Reshaping a minibinder against a Pseudomonas phage tail assembly chaperone

The target is a Pseudomonas phage tail assembly chaperone, or possibly one domain of it: MAKFTIAQDPTFTKKVKIPRIGRDPVEVGFTFKYRTQSEVADLISKWGKRRQEVAEKVGEPELVETVRARLDLEGSELLEIVEAWEFDDELCHASAVALCESVQGLFARISADYFDALKAERLGN

The starting design is a 67-residue minibinder: MSFYEELVKEDLELLKQLDEEAYEEKLKIYEEIVGSSMSKKKKKKLFKKLMKAILKAYEEFKKKEKN

This is the structural model for those sequences.
Amino acid sequence: MAKFTIAQDPTFTKKVKIPRIGRDPVEVGFTFKYRTQSEVADLISKWGKRRQEVAEKVGEPELVETVRARLDLEGSELLEIVEAWEFDDELCHASAVALCESVQGLFARISADYFDALKAERLGN
Amino acid sequence: MSFYEELVKEDLELLKQLDEEAYEEKLKIYEEIVGSSMSKKKKKKLFKKLMKAILKAYEEFKKKEKN
Repeated sequence: MAKFTIAQDPTFTKKVKIPRIGRDPVEVGFTFKYRTQSEVADLISKWGKRRQEVAEKVGEPELVETVRARLDLEGSELLEIVEAWEFDDELCHASAVALCESVQGLFARISADYFDALKAERLGN
Repeated sequence: MSFYEELVKEDLELLKQLDEEAYEEKLKIYEEIVGSSMSKKKKKKLFKKLMKAILKAYEEFKKKEKN
């Protein structure tokens, strides 16, 4: 039984508190992709370019179109940082979008937890 | 909150993860736009301009990291 490898782990795990309507929040395990600080900067820049492209394509959006565009962006971005999770749902774009839609602001909370965890592990050096 | 305002806010929170000084600078501009009495059309143009400035700030941070 192998306990460790020579290569650094490409992932780490963290419990994320998921609010539930009318029930206590649950803590759900997420397996996140490890990134160095330079890789984080690359990721954030990539996300910024994608948002700018969406903003330039969308002219005078209807409310439904803005909600859908944001959820599609958030679902894609969630998949770029999460490798696995303890939900029964398969991890894919549709389920990532469904999660972000289920709780307003949840993507922002998850991504903040992700970047904070990377900083706490002293990933910059 | 408009679509553009929300996108800029998210870009700002990401900038905070990289460069808190740049974040504070761009946040002041964001708050001036949000709090102004300008038309929605003018705010949209300013939010789009701010998005480009934030993207440039990401690129400047990346250059510092590679040095």

The binder lays its first and third helices against a mostly helical surface. On the first, Phe3 sits among target Val54, Val58, Pro61 and Thr66, while Glu10 and Asp11 pair with target Arg51. The third runs along the target from Ala41 to Ala55. Every structure and every effect on binding here is computed from a model of the interface, not measured. Each mutant alters the incumbent, the best binder so far, and is compared with it.

Problem. Does Leu55Glu hurt predicted binding?

Solution. Yes, it suffers badly. Leu55, on the binder's third helix, packs against target Gly48, Lys49 and Gln52. Glutamate keeps only Lys49, without forming a salt bridge, so the likely cost is an unpaired charge in the interface.

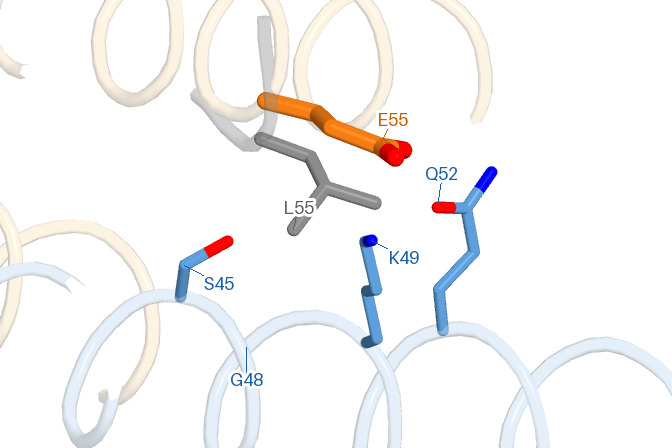
Leu55Glu, with the old side chain gray, the new one orange, and target Ser45, Gly48, Lys49 and Gln52 blue. Only one of the repeated predictions is pictured each time, with dashes for its possible hydrogen bonds; the text counts only contacts that most of the models share.

Problem. Is Lys52Thr/Tyr58Leu predicted to be better, worse or the same?

Solution. Far worse. On the third helix, Thr52 hydrogen-bonds to target Gln52, which the lysine only grazed. Leu58 keeps tyrosine's contact with target Ile44 but loses Ser45. Poorer packing there may matter, though neither substitution can be blamed separately.

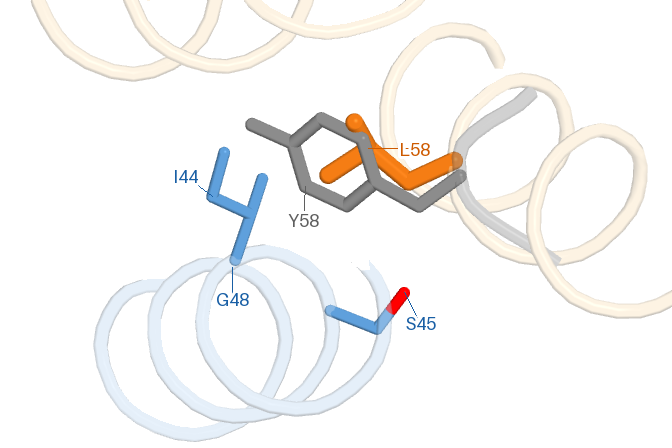
Tyr58Leu beside target Ile44, Ser45 and Gly48.

Problem. Does modelled binding get worse or better with Glu65Leu?

Solution. Better, most likely. Near the binder's C-terminus, Glu65 hardly reaches target Gln37 and Ser38, whereas leucine packs against both. A nonpolar side chain probably settles here more easily because it has no charge to strip of water. This mutant becomes the incumbent.

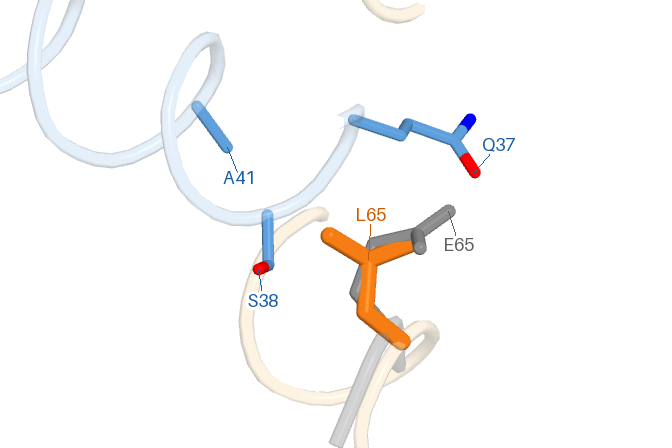
Glu65Leu beside target Gln37, Ser38 and Ala41.

Problem. Does Leu55Asn affect predicted binding?

Solution. It doesn't appear to. Asparagine gives up some of leucine's packing but hydrogen-bonds to target Gln52 and the backbone of Gly48 and Lys49. The neutral amide seems to repay what it loses, and the incumbent stays.

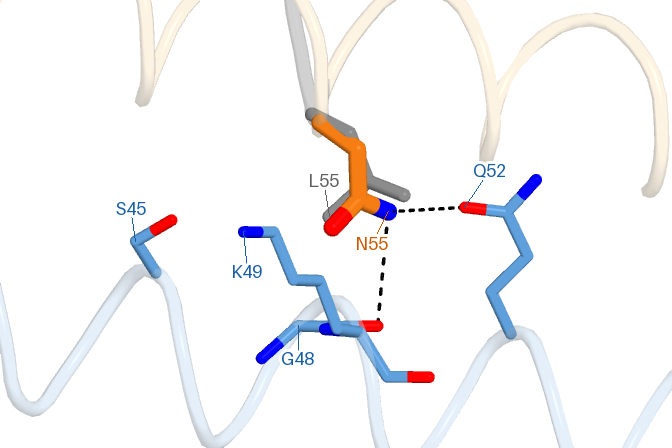
Leu55Asn beside target Gly48, Lys49 and Gln52.

Problem. Describe how Tyr58Ile is expected to bind compared with the incumbent.

Solution. About as well. Isoleucine packs on target Ile44 and Ser45 as tyrosine does, suggesting that the aromatic ring is dispensable. The substitution is not kept here.

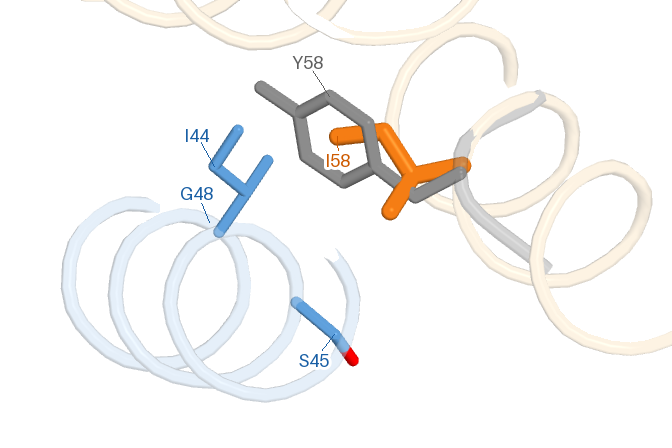
Tyr58Ile beside target Ile44, Ser45 and Gly48.

Problem. Does Glu10Asp/Leu55Thr hurt predicted binding?

Solution. Yes, it suffers. On the first helix, Asp10 keeps the salt bridge to target Arg70 and adds one to Arg51. Thr55 hydrogen-bonds to target Gln52 but leaves Gly48 and Lys49. That lost coverage could be responsible, as could the shorter acid.

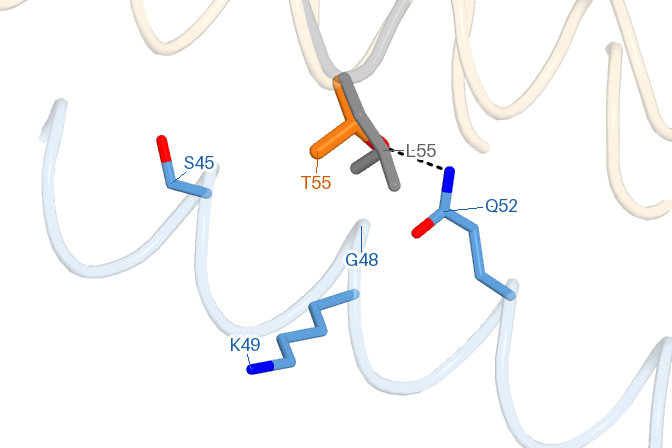
Leu55Thr beside target Gly48, Lys49 and Gln52.

Problem. Is Phe61Tyr predicted to be better, worse or the same?

Solution. The same, roughly. The ring, late in the third helix, still rests on target Ala41, and its new hydroxyl bonds to target Gln37. Such a bond may gain little over bonding to water.

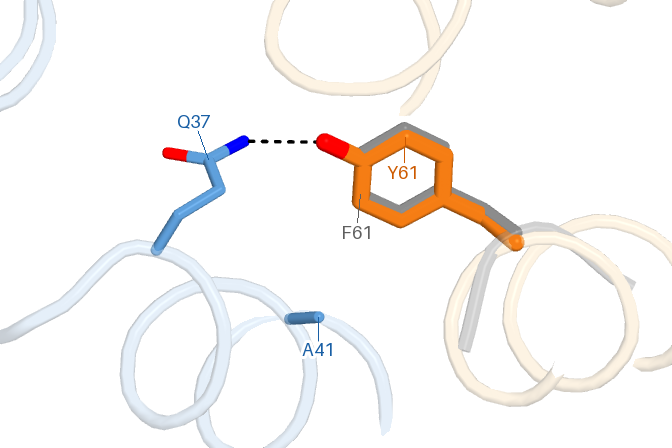
Phe61Tyr beside target Gln37 and Ala41.

Problem. Does modelled binding get worse or better with Leu55Asn/Tyr58Ile?

Solution. Most likely neither. Asn55 bonds to target Gln52 and the Gly48 backbone, while Ile58 covers target Ile44 and Ser45. Each is neutral alone, and pairing them adds nothing evident.

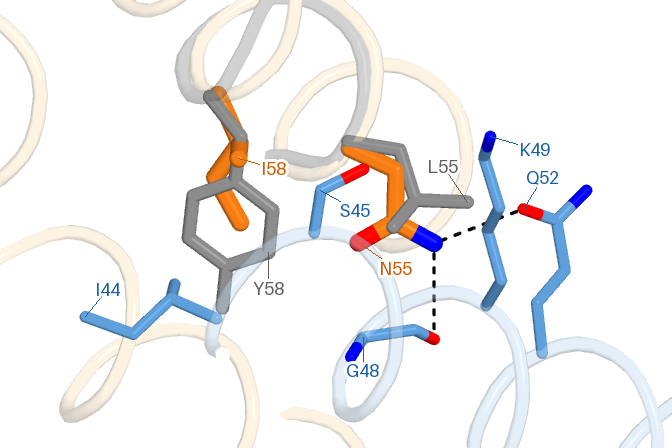
Leu55Asn/Tyr58Ile beside target Ile44, Ser45, Gly48, Lys49 and Gln52.

Problem. Does Lys52Met/Phe61Ala affect predicted binding?

Solution. It doesn't appear to. Met52 packs on target Gln52 and Ala55, while Ala61 loses the ring's hold on target Ala41. The binder also shifts, moving its Phe3 toward target Leu63 and Val67. Gains and losses may cancel, but the new pose obscures their separate effects.

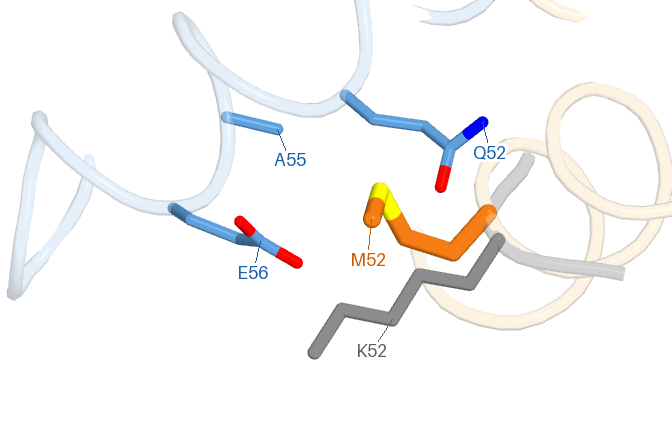
Lys52Met beside target Gln52, Ala55 and Glu56, with the old binder laid onto the new pose.

Problem. Describe how Leu55Trp is expected to bind compared with the incumbent.

Solution. Much as the incumbent does. Tryptophan packs on target Ser45 and Lys49 and hydrogen-bonds to Ser45, but binder Glu59 loses its salt bridge to Lys49. The site seems to accommodate bulk without rewarding it.

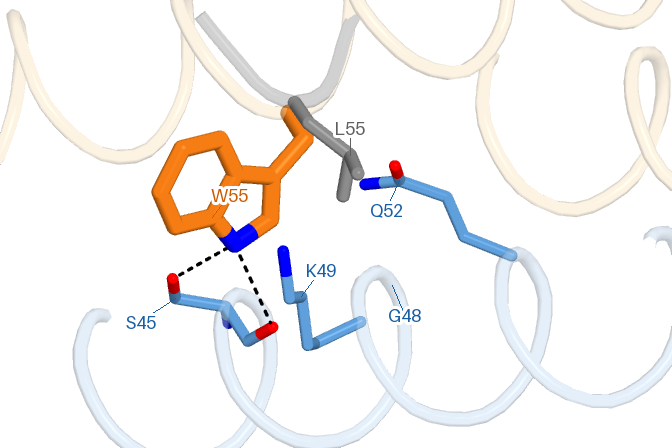
Leu55Trp beside target Ser45, Gly48, Lys49 and Gln52.

Problem. Does Leu14Glu/Tyr58Leu hurt predicted binding?

Solution. Yes, severely. Leu14, on the first helix, packs against target Ile44, Trp47 and Phe115. Glutamate loses Phe115 and forms a salt bridge with target Arg51, while Leu58 again misses target Ser45. Leu58 has now accompanied two large drops, which makes it suspect without isolating it.

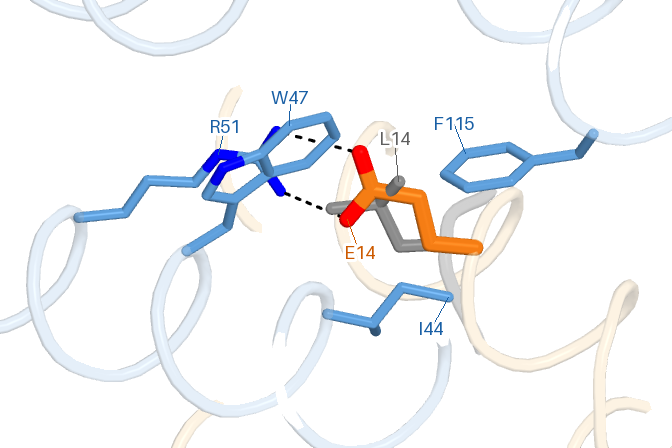
Leu14Glu beside target Ile44, Trp47, Arg51 and Phe115.

Problem. Is Leu14Ala/Lys62Met predicted to be better, worse or the same?

Solution. Far worse. Ala14 reaches only target Ile44. On the third helix, Met62 keeps lysine's packing but cannot form its salt bridge with target Asp42, and binder Glu59 loses its bonds to target Ser45 and Lys49. Both helices lose contacts, so either substitution could be responsible.

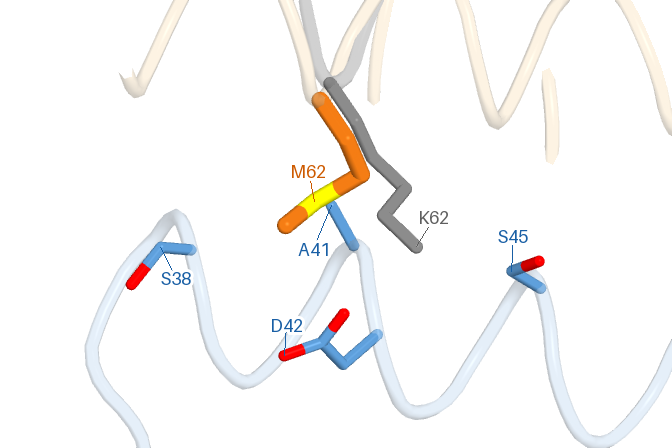
Lys62Met beside target Ala41, Asp42 and Ser45.

Problem. Does modelled binding get worse or better with Leu7Asn?

Solution. Worse, most likely. Leu7, on the first helix, lies against target Arg51 and Ala55. Asparagine trades this for a hydrogen bond to target Arg70, and binder Phe3 slips off target Val54 and Val58. Nonpolar packing here probably seats this end of the helix.

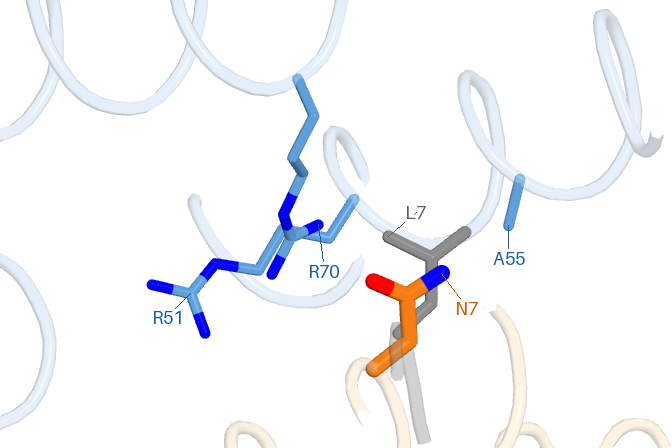
Leu7Asn beside target Arg51, Ala55 and Arg70.

Problem. Does Asp11Thr/Tyr58Ile affect predicted binding?

Solution. It seems to: binding improves. Thr11 gives up the salt bridge to target Arg51 and only brushes the surface, while Ile58 holds target Ile44 and Ser45. Binder Leu7 gains target Val54, and binder Leu14 gains target Arg51. Tyr58Ile alone is neutral, which points to Thr11 or to the combination; perhaps removing the acid lets the first helix settle differently. Both substitutions pass into the new incumbent.

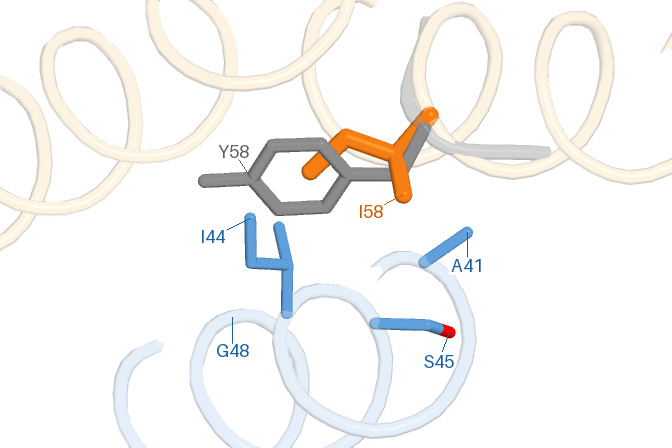
Tyr58Ile beside target Ala41, Ile44, Ser45 and Gly48.

Problem. Describe how Glu10Ile is expected to bind compared with the incumbent.

Solution. More weakly. Isoleucine packs on target Arg51 and bonds to it through the backbone, but the salt bridge is gone. With the binder's Asp11 already replaced, that pairing probably outweighs any repulsion between glutamate and target Glu74.

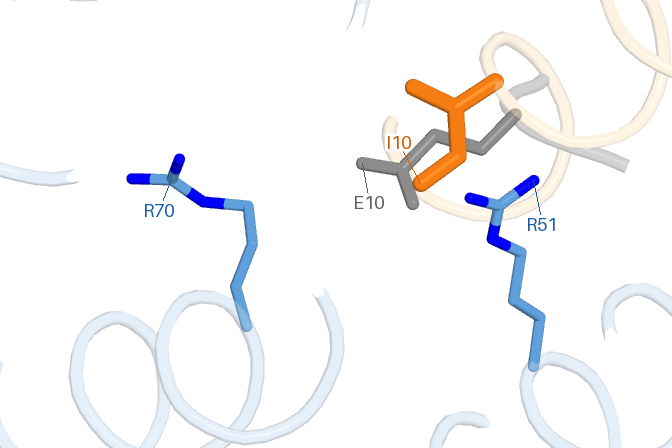
Glu10Ile beside target Arg51 and Arg70.

Problem. Does Gln17Trp hurt predicted binding?

Solution. Yes, it suffers. Gln17, on the first helix, packs on target Ile44 and Phe115 and hydrogen-bonds to Lys119. Tryptophan lies against target Ala112, Phe115 and Asp116 instead, and binder Glu10 loses its salt bridge to target Arg51. The ring apparently cannot make up for those polar links.

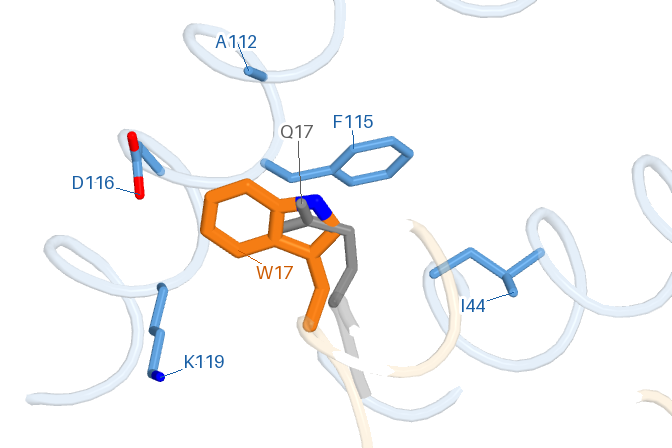
Gln17Trp beside target Ile44, Ala112, Phe115, Asp116 and Lys119.

Problem. Is Phe3Leu/Leu14Asp predicted to be better, worse or the same?

Solution. About the same. Leu3 keeps most of phenylalanine's contacts, losing target Val54. Asp14 leaves target Trp47 but touches Ile44 and forms a salt bridge with Arg51, which may compensate. In this background, position 14 need not be hydrophobic.

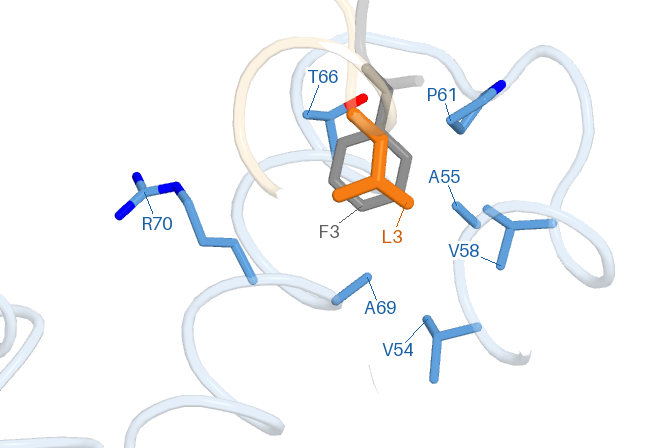
Phe3Leu beside target Val54, Val58, Pro61, Thr66 and Ala69.

Problem. Does modelled binding get worse or better with Glu10Ala/Leu14Met?

Solution. Worse, most likely. Met14 keeps leucine's contacts with target Trp47 and Arg51 and adds Ile44, but Ala10 scarcely reaches Arg51. The missing salt bridge is a plausible cause, as with Glu10Ile, although methionine may contribute.

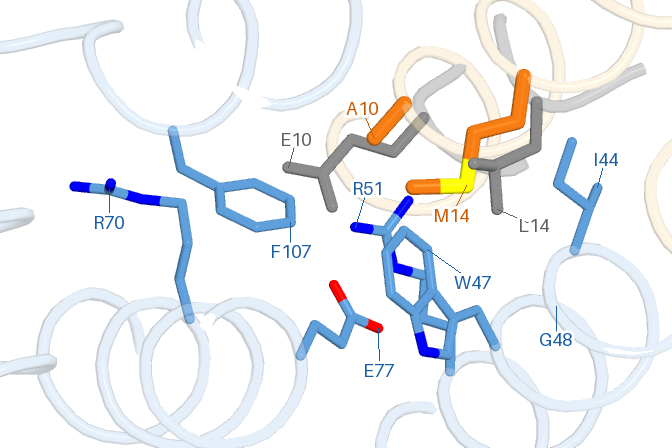
Glu10Ala/Leu14Met beside target Ile44, Trp47, Arg51 and Arg70.

Problem. Does Lys44Phe affect predicted binding?

Solution. It doesn't appear to. In the incumbent, this third-helix position makes no lasting contact with the target, and phenylalanine makes none either. The incumbent stays.

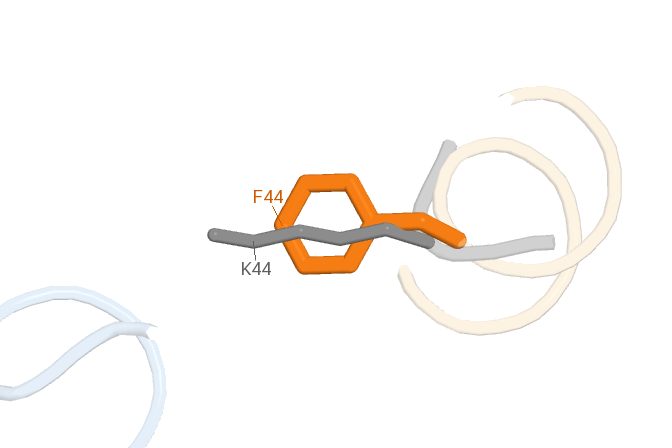
Lys44Phe, with no target residue close enough to be drawn.

The best design overall is Asp11Thr/Tyr58Ile/Glu65Leu. It has a confidently modelled interface and is predicted to bind far better than the start.

Its sequence is: MSFYEELVKETLELLKQLDEEAYEEKLKIYEEIVGSSMSKKKKKKLFKKLMKAILKAIEEFKKKLKN

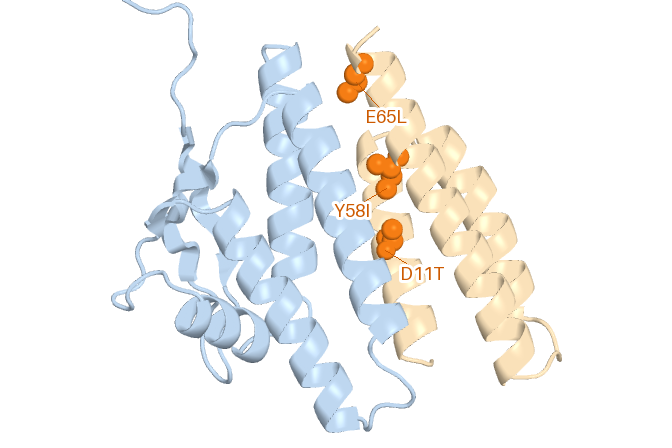
The final complex, with the target pale blue, the binder pale orange and the substituted side chains as orange spheres.

On the binder's first helix, the predictions favor nonpolar side chains at 3 and 7 against the target patch around Val54, Ala55 and Val58. They favor glutamate at 10 for target Arg51, and glutamine over tryptophan at 17 for target Lys119. The best design pairs an uncharged threonine at 11 with isoleucine at 58. Leucine serves at 14 beside target Trp47, though aspartate is tolerated alongside Leu3.

On the third helix, the predictions favor an uncharged residue at 55, where leucine, asparagine and tryptophan fare alike. They favor a side chain at 58 that covers both target Ile44 and Ser45, and leucine at 65 against target Gln37. Binder Glu59 and Lys62 complement target Lys49 and Asp42, though neither is varied alone. The substitutions to avoid are Leu55Glu, Leu7Asn, Glu10Ile and Gln17Trp, while Tyr58Leu, Leu14Ala, Leu14Glu and Lys62Met deserve caution because each appears only in much poorer double mutants.